# An antibody Fv against a restriction endonuclease from Erysipelotrichales

The surface covered by this antibody combined two helical stretches with neighbouring loops, and mixed charged side chains with hydrophobic ones. It belonged to a restriction endonuclease from Erysipelotrichales, of which the sequence shown may be a single domain.

Target sequence: MNTTRNEFLRLDFIQALIKFSNGKISEKEANSIANRKLRLTDFSDGSPLAHKGPRWLAKHIVRTMTFE

Starting design: VH: QVQLQQSGPGLVKPSQTLSLTCGISGDSISNIAFDWNWLRQSPSRGLEWLGRTYLYDSWLNDYAVSMKSRITINPDTSRNQFSLQLNSVTPEDTAVYYCARDSPFPTVGSDYGMDVWGRGTLVTVSS VL: QSVLTQPPSASGTPGQRVTISCSGSSSNIGEGDVNWYQQVPGKPPKLLIYYDDGRASGVSDRFSGSKSGTSASLAISGLQSEDEADYYCEADDVSLYAFVFGGGTKLTVL

The predicted pose of the binder on its target:
């Protein structure tokens, strides 16, 4: 089990979502996005997250989001 | 308006491969906002998620652990569609198969969750 | 059978409030989010509630969701005849690496 790496990647992704959205994504909302997008993801070697990382993904997600 | 149009044969013999296609209109399969899913529903098993395909930097798949050995989901960007192949079918694979769009986060014209579904395709596995 | 447990049926009369439960575990509802779907016979599921308590676009405020511990609940107030349908809860499960569903609750409007 790769629990420590997964927890780091998840935290990094959540923090990046909040940062790139200038705080428009709440912590609760960022946790739900991370759950849906990442909780079923296998972070073993060869994972796309190992190449581009969670910050790249968060940045591109924020670019597509609609904020009220 | 986003719509999903399913196609494929409704009868498959045991041990053969079940193949279905889901066409997307009103949106692009390459939109990073969405994950493209296959599910099925039967009276004995209810609703089951089979897997998804999505664009990250490249095309990726997540498959239910129970399905990993038999399932393939492929995007076809030129036709704006994605397919399901399920190998070595048995009568227990008889179900209504659905494709669905999942949006983990809001974007123009979407909600969170599986917000757009195909009409469903009954696939019967029988001799 | 189903990973998430729902009562197989529920009923009410027009104007009443009905609740539908969904029981899971620490591997799904306990650490994750719950969505709810409505399915009218012969049609695909329709998203009602996302991420525990958010309403999907166009869904009446008569529908509400909640979560506590490893359980979730869908509430329908002001029950109407068109609410007669099957209702499913859904969550991600980290032990099965899958989105999992409840067995469904058939709601009858008397």
């Amino acid at each position: 089990m790769n629990t420590t790496r997964n927890e780091f990647l998840r935290l990094d992704f959540i923090q990046a979502l909040i940062k790139f959205s200038n705080g428009k994504i709440s912590e609760k909302e960022a946790n739900s996005i991370a759950n849906r997008k990442l909780r079923l993801t296998d972070f073993s070697d060869g994972s796309p997250l190992a190449h581009k990382g969670p910050r790249w993904l968060a940045k591109h997600i924020v670019r597509t989001m609609t904020f009220e | 308006q986003v719509q999903l149009q399913q196609s494929g044969p409704g009868l498959v013999k045991p041990s053969q491969t079940l193949s279905l296609t889901c066409g997307i209109s009103g949106d692009s399969i390459s939109n990073i906002a969405f994950d493209w899913n296959w599910l099925r529903q039967s009276p004995s098993r209810g609703l089951e998620w089979l897997g998804r395909t999505y664009l990250y930097d490249s095309w990726l798949n997540d498959y239910a652990v129970s399905m990993k050995s038999r399932i393939t989901i492929n995007p076809d960007t030129s036709r704006n569609q994605f397919s399901l192949q399920l190998n070595s079918v048995t009568p227990e694979d008889t179900a209504v198969y659905y494709c669905a769009r999942d949006s983990p986060f809001p974007t123009v014209g979407s909600d969170y969750g599986m917000d757009v579904w195909g009409r469903g395709t009954l696939v019967t596995v029988s001799s | 059978q189903s990973v998430l447990t729902q009562p197989p049926s529920a009923s009410g009369t027009p104007g009443q409030r009905v609740t539908i439960s969904c029981s899971g575990s620490s591997s799904n509802i306990g650490e994750g989010d719950v969505n709810w779907y409505q399915q009218v016979p012969g049609k695909p599921p329709k998203l009602l509630i996302y991420y525990d308590d958010g309403r999907a676009s166009g869904v009446s405020d008569r529908f509400s969701g909640s979560k506590s511990g490893t359980s979730a609940s869908l509430a329908i107030s002001g029950l109407q005849s068109e609410d007669e349908a099957d209702y499913y809860c859904e969550a991600d499960d980290v032990s099965l690496y899958a989105f999992v569903f409840g067995g469904g609750t058939k709601l009858t409007v008397l």

All structures were predicted, and every statement about binding rests on scoring those models, with nothing measured. Numbering runs sequentially along each chain. Antibody residues carry the label VH or VL, and residues without either label belong to the target. Each variant was built on the working design, the best found up to that point, and compared with it.

## The helix end at R36 and K37 and the adjoining loop

The first variant combined R to N at position 52 of VH with N to E at position 28 of VL, and it was predicted to bind far worse. VH R52, in CDR-H2, had hydrogen-bonded to the backbone of target R36 and K37, whereas VL N28, in CDR-L1, had only grazed R39. The variant could not be placed reliably on the target. Losing the arginine's long reach was a plausible cause, although this pair could not separate the two replacements.

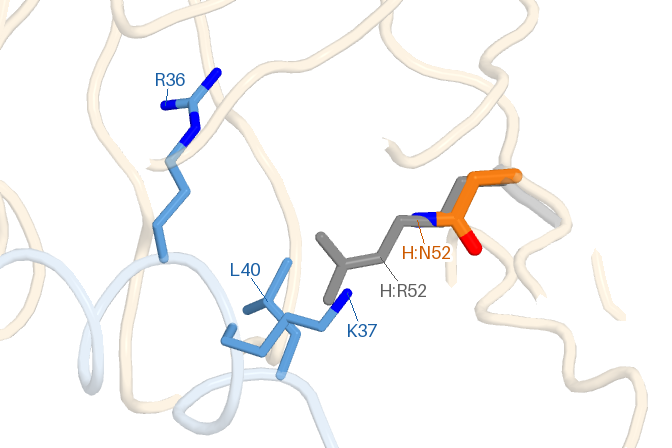
VH R to N at position 52, overlaid on the earlier pose near target R36, K37 and L40, with the old side chain gray, the new one orange and target residues blue. Throughout, dashed lines are the polar contacts of just the one model drawn; the discussion ignores those that don't recur across predictions.

Two replacements in CDR-L1 of VL, G to Q at position 32 and D to T at position 33, together underperformed in silico. The glutamine packed against target N35 and hydrogen-bonded to it, where glycine had made little contact. However, VL D33 had hydrogen-bonded to both S32 and N35, and threonine merely brushed S32. Elsewhere, VL Y51 gained contacts, but three hydrogen bonds disappeared, including that from VH R52 to the K37 backbone. The new contacts apparently did not repay the losses.

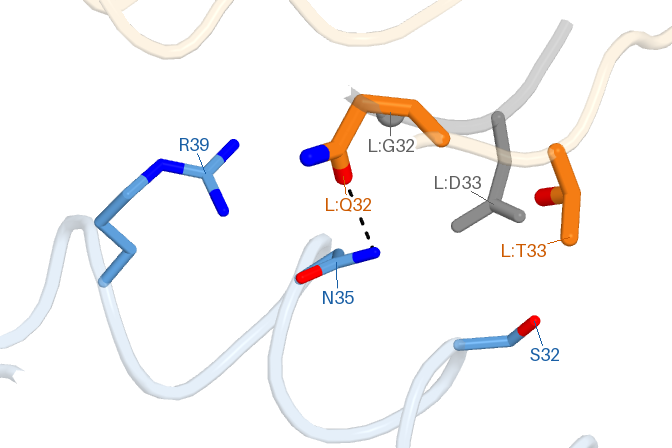
VL G to Q at position 32 and D to T at position 33, beside target S32, N35 and R39.

On its own, R to S at position 52 of VH was predicted to impair binding severely. Again no dependable pose emerged, and this time a single replacement was responsible. Arginine can donate several hydrogen bonds to backbone carbonyls, such as those left free at the end of a helix. Serine and asparagine were probably both too short to reach the backbone of R36 and K37.

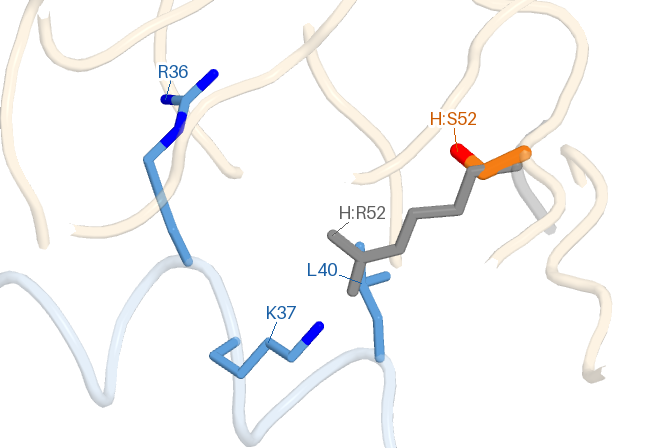
VH R to S at position 52, with target R36, K37 and L40.

A variant carrying D to G at position 35 of VH and D to R at position 92 of VL was far inferior by the score. VH D35, in CDR-H1, had formed a salt bridge with target K37, and VL D92, in CDR-L3, had formed one with R39. The replacements removed one negative charge and reversed the other, and no convincing complex was modelled. Either could have been damaging on so basic a patch.

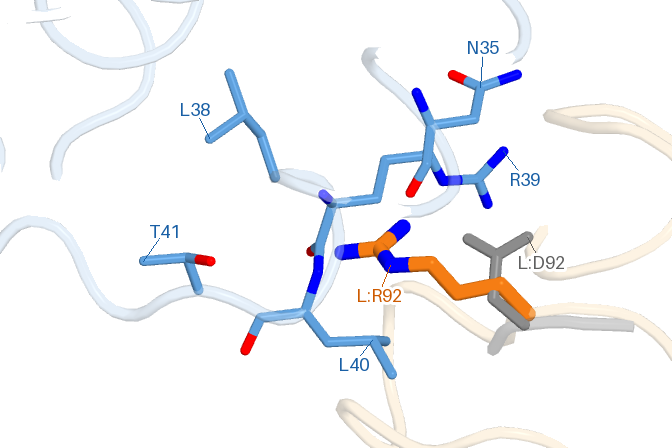
VL D to R at position 92, overlaid on the earlier pose near target N35, L38, R39 and L40.

The replacement of Y to K at position 54 of VH was predicted to improve binding. The tyrosine, in CDR-H2, had lain only loosely against K37 and T41. Lysine hydrogen-bonded to the K37 backbone and formed a salt bridge with target D42, an acidic residue beside the basic patch. VH I32 also gained contacts with K37 and T64. These additions seemed to outweigh three hydrogen bonds lost by CDR-L1 and a closer approach of VH R52 to the like-charged R39. This variant became the working design.

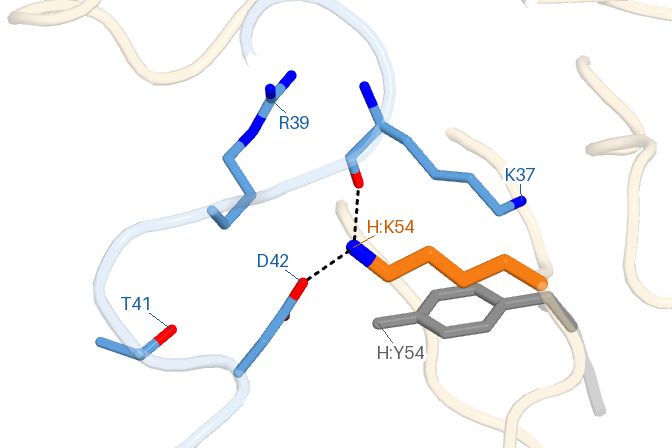
VH Y to K at position 54, with target K37, R39, T41 and D42.

With D to V at position 92 of VL, the design was predicted to bind worse. Valine packed against N35 and R36 but could not keep the aspartate's salt bridge to R39. That arginine paired with VH D62 instead, while VH D102 and VL Y51 lost their packing on R36. Together with the earlier arginine variant, this suggested that position 92 was best served by a negative charge.

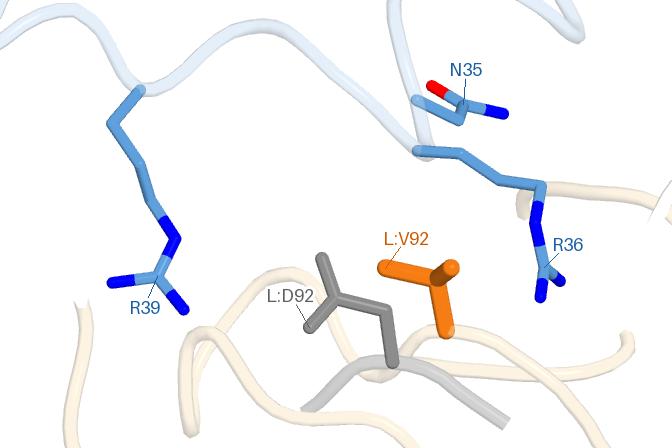
VL D to V at position 92, with target N35, R36 and R39.

Next came E to N at position 90 and F to L at position 99, both in VL, a combination that underperformed badly in silico. Both original CDR-L3 residues had engaged target R36, the glutamate through a salt bridge and the phenylalanine through packing. Asparagine made no persistent contact, and leucine only skimmed L40. The salt bridge from VH K54 to D42 was also lost. R36 had thus been deprived of both a countercharge and an aromatic neighbour, and the share of each remained unresolved.

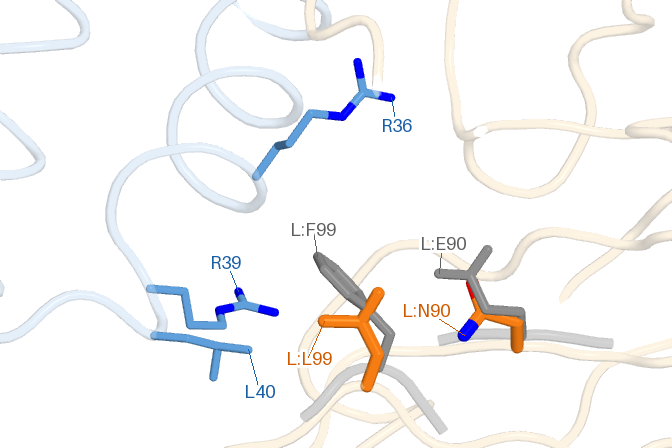
VL E to N at position 90 and F to L at position 99, with target R36, R39 and L40.

## The rim around T66, P48 and W56

Changing V to T at position 108 of VH left the score about level. This CDR-H3 residue kept its backbone hydrogen bond to target T66, while the valine's packing gave way to a further hydrogen bond. The two side chains are similar in shape, and the exchange of a nonpolar contact for a polar one appeared to be even. The working design kept valine.

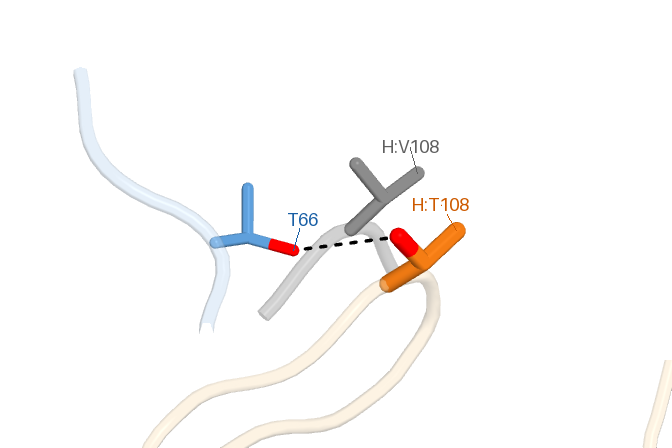
VH V to T at position 108, beside target T66.

In VH, S to W at position 58 together with G to Q at position 113 was predicted to be harmful. Tryptophan packed on P48, as serine had already done. Glutamine, in CDR-H3, packed on R36 and hydrogen-bonded to it, where glycine had scarcely made contact. Meanwhile VH Y56 lost a hydrogen bond to D42, and VL Y51 lost its packing on R36. The extra bulk may have disturbed neighbours that were already well placed.

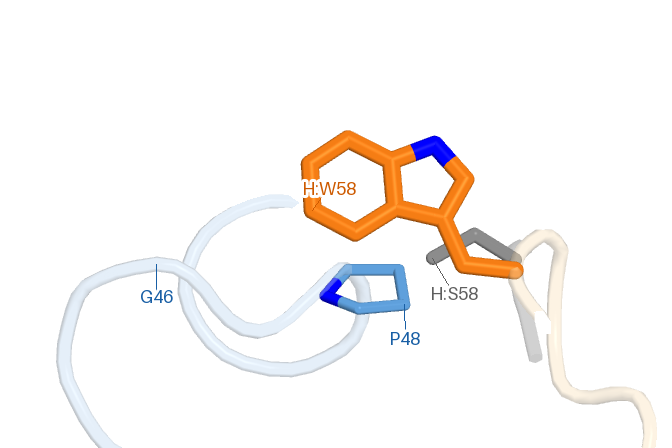
VH S to W at position 58, near target G46 and P48.

Another VH pair, D to N at position 57 and P to D at position 104, was predicted to bind much worse. VH D57 had rested against K52 and W56, and VH P104 against R36 and K37. The variant had no trustworthy pose. The proline may have been needed to shape CDR-H3, or the aspartate to complement K52. Whatever the cause, adding an acid near basic residues had not been enough to offset it.

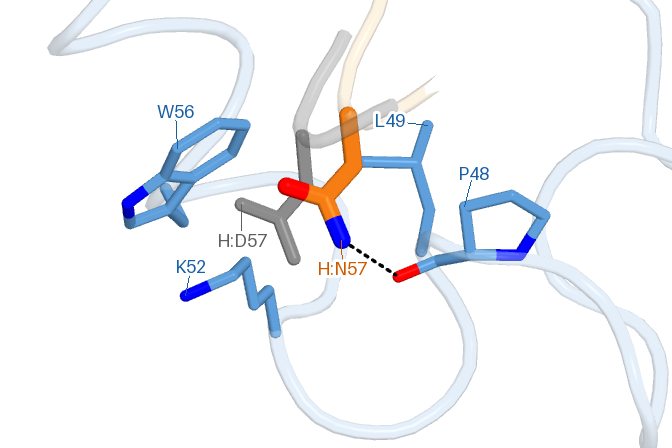
VH D to N at position 57, with target P48, L49, K52 and W56.

The variant with W to F at position 59 of VH and Y to E at position 97 of VL outperformed the working design in silico. VH W59 had made no lasting contact, and phenylalanine came only lightly against P48. At VL position 97, glutamate grazed R39 just as tyrosine had. A negative charge near that arginine might have helped at a distance, but no salt bridge appeared, and the contacts did not explain the gain. Both replacements were carried forward.

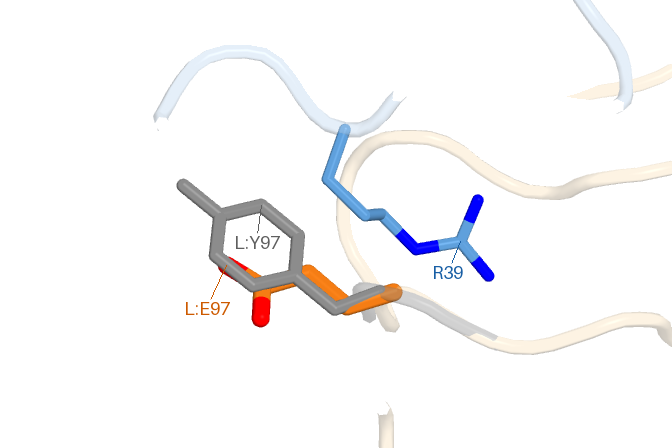
VL Y to E at position 97, near target R39.

## CDR-H1, CDR-L1 and their surroundings

Pairing N to Y at position 31 with D to E at position 35, both in VH, gave a design that was inferior by the score. Tyrosine lost the asparagine's faint contact with T64, while glutamate preserved the salt bridge to K37. The longer acid may have fitted less comfortably, or the tyrosine may have been at fault. The contacts changed too little to say.

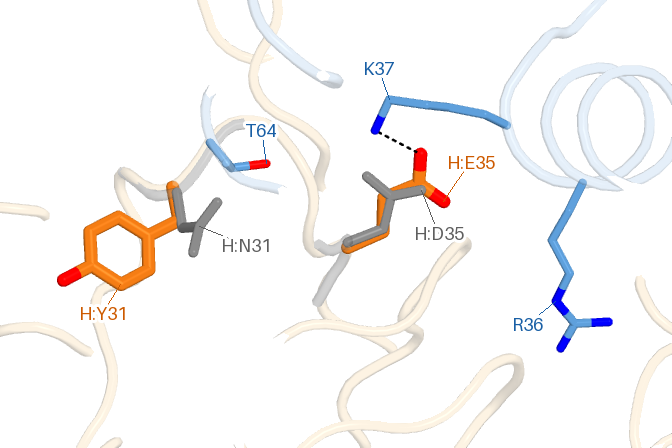
VH N to Y at position 31 and D to E at position 35, with target R36, K37 and T64.

The replacement of E to A at position 31 of VL was predicted to be harmless, though it brought no gain. Both side chains had only marginal contact with N35, and elsewhere VH I32 lost its packing on H60. The glutamate's charge seemed to contribute little at this edge of the interface. The working design was unchanged.

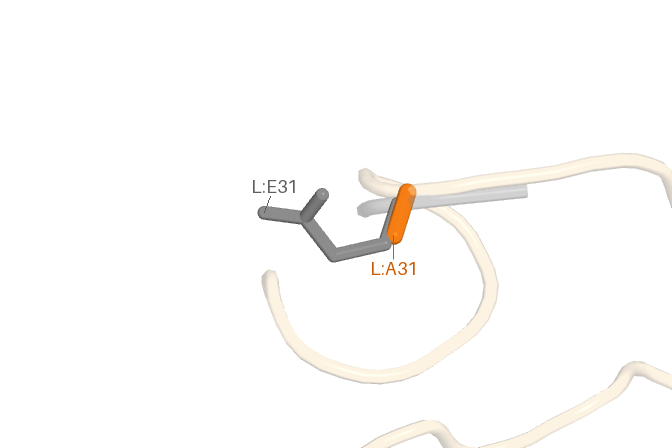
VL E to A at position 31, with no target residue near enough to be drawn.

In VH, N to D at position 31 combined with L to Y at position 55 was predicted to be helpful. Neither new side chain held a steady contact with the target, and of the old ones only the asparagine had brushed T64. Nearby, however, VH D57 gained a salt bridge with K52, while VH I32 lost its packing on H60. The benefit may have been indirect, through loop positioning or overall charge, and could not be assigned to either replacement. Both entered the working design.

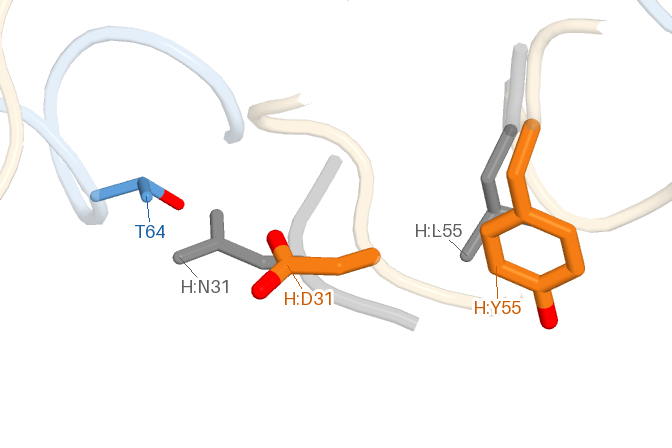
VH N to D at position 31 and L to Y at position 55, with target T64.

## Aromatic side chains of CDR-H2 and CDR-L3

Y to F at position 56 of VH made no appreciable difference to predicted binding. The tyrosine had packed on K37, L49 and L57 and hydrogen-bonded to D42 and the K37 backbone. Phenylalanine gave up both hydrogen bonds but kept the packing and extended it to L38. The ring therefore seemed to matter more than its hydroxyl. The working design retained tyrosine.

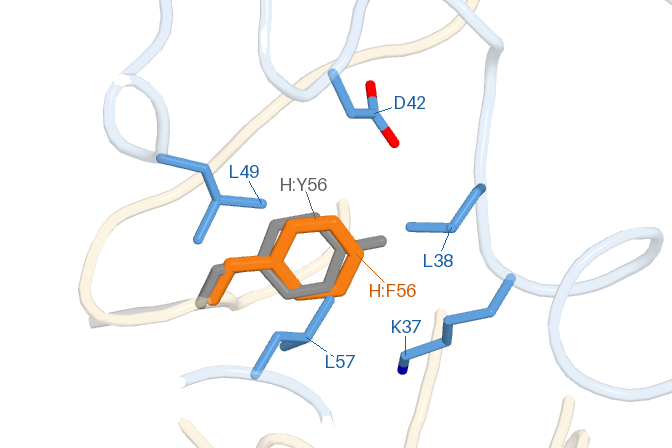
VH Y to F at position 56, with target K37, L38, D42, L49 and L57.

F to N at position 99 of VL was predicted to impair binding greatly. Phenylalanine had packed on R36, whereas the small, polar asparagine hardly reached R36 or R39. The effect spread to VH, where R52 and K54 lost their hydrogen bonds to the target backbone. The ring probably supported the fit of both chains around the helix end, a reading consistent with the earlier variant that carried leucine here.

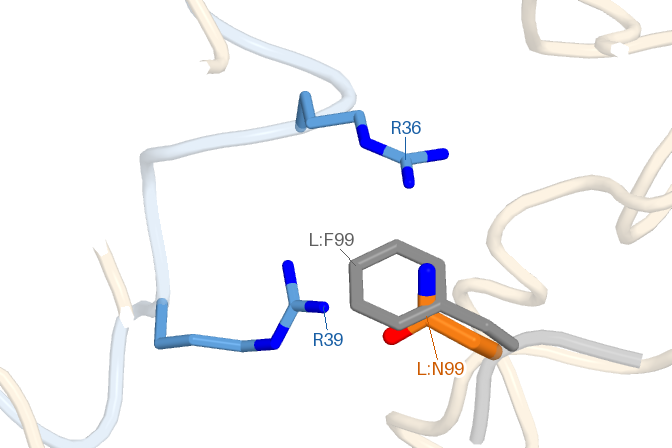
VL F to N at position 99, with target R36 and R39.

## The resulting design and the target's preferences

The best design carried five replacements: in VH, N to D at position 31, Y to K at 54, L to Y at 55 and W to F at 59, and in VL, Y to E at 97. It was far superior to the starting design by the score, and its interface was predicted with confidence.

Final design: VH: QVQLQQSGPGLVKPSQTLSLTCGISGDSISDIAFDWNWLRQSPSRGLEWLGRTKYYDSFLNDYAVSMKSRITINPDTSRNQFSLQLNSVTPEDTAVYYCARDSPFPTVGSDYGMDVWGRGTLVTVSS VL: QSVLTQPPSASGTPGQRVTISCSGSSSNIGEGDVNWYQQVPGKPPKLLIYYDDGRASGVSDRFSGSKSGTSASLAISGLQSEDEADYYCEADDVSLEAFVFGGGTKLTVL

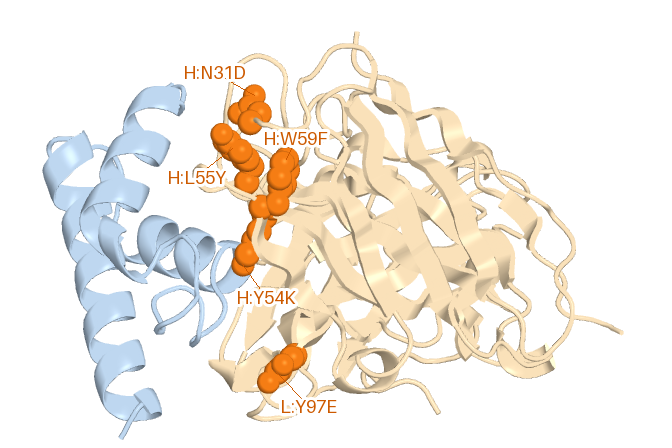
The whole final complex, with the target pale blue, the binder pale orange and side chains that differ from the start as orange spheres.

The predictions favored a binder organised around target R36, K37 and R39. Acidic side chains met their charges: VL E90 and VH D102 at R36, VH D35 at K37, and VL D92 at R39. Long, basic side chains at VH positions 52 and 54 bonded to the target backbone, with the lysine also pairing with D42. Single replacements gave the clearest support for VH R52, VH K54, VL D92 and the aromatic ring of VL F99 against R36.

Around this centre, either tyrosine or phenylalanine served at VH position 56 against L49 and L57. VH F105 covered I33, I61 and M65 in the final model, although it was never varied. VH position 108 and VL position 31 tolerated the replacements tried.

The predictions argued against shortening VH R52, removing the acid at VL position 92 or giving up the ring at VL position 99. Less certainly, because the evidence came from pairs, they also discouraged altering VH D35, D57 and P104 or VL D33 and E90, and adding bulk where a new contact could displace established ones.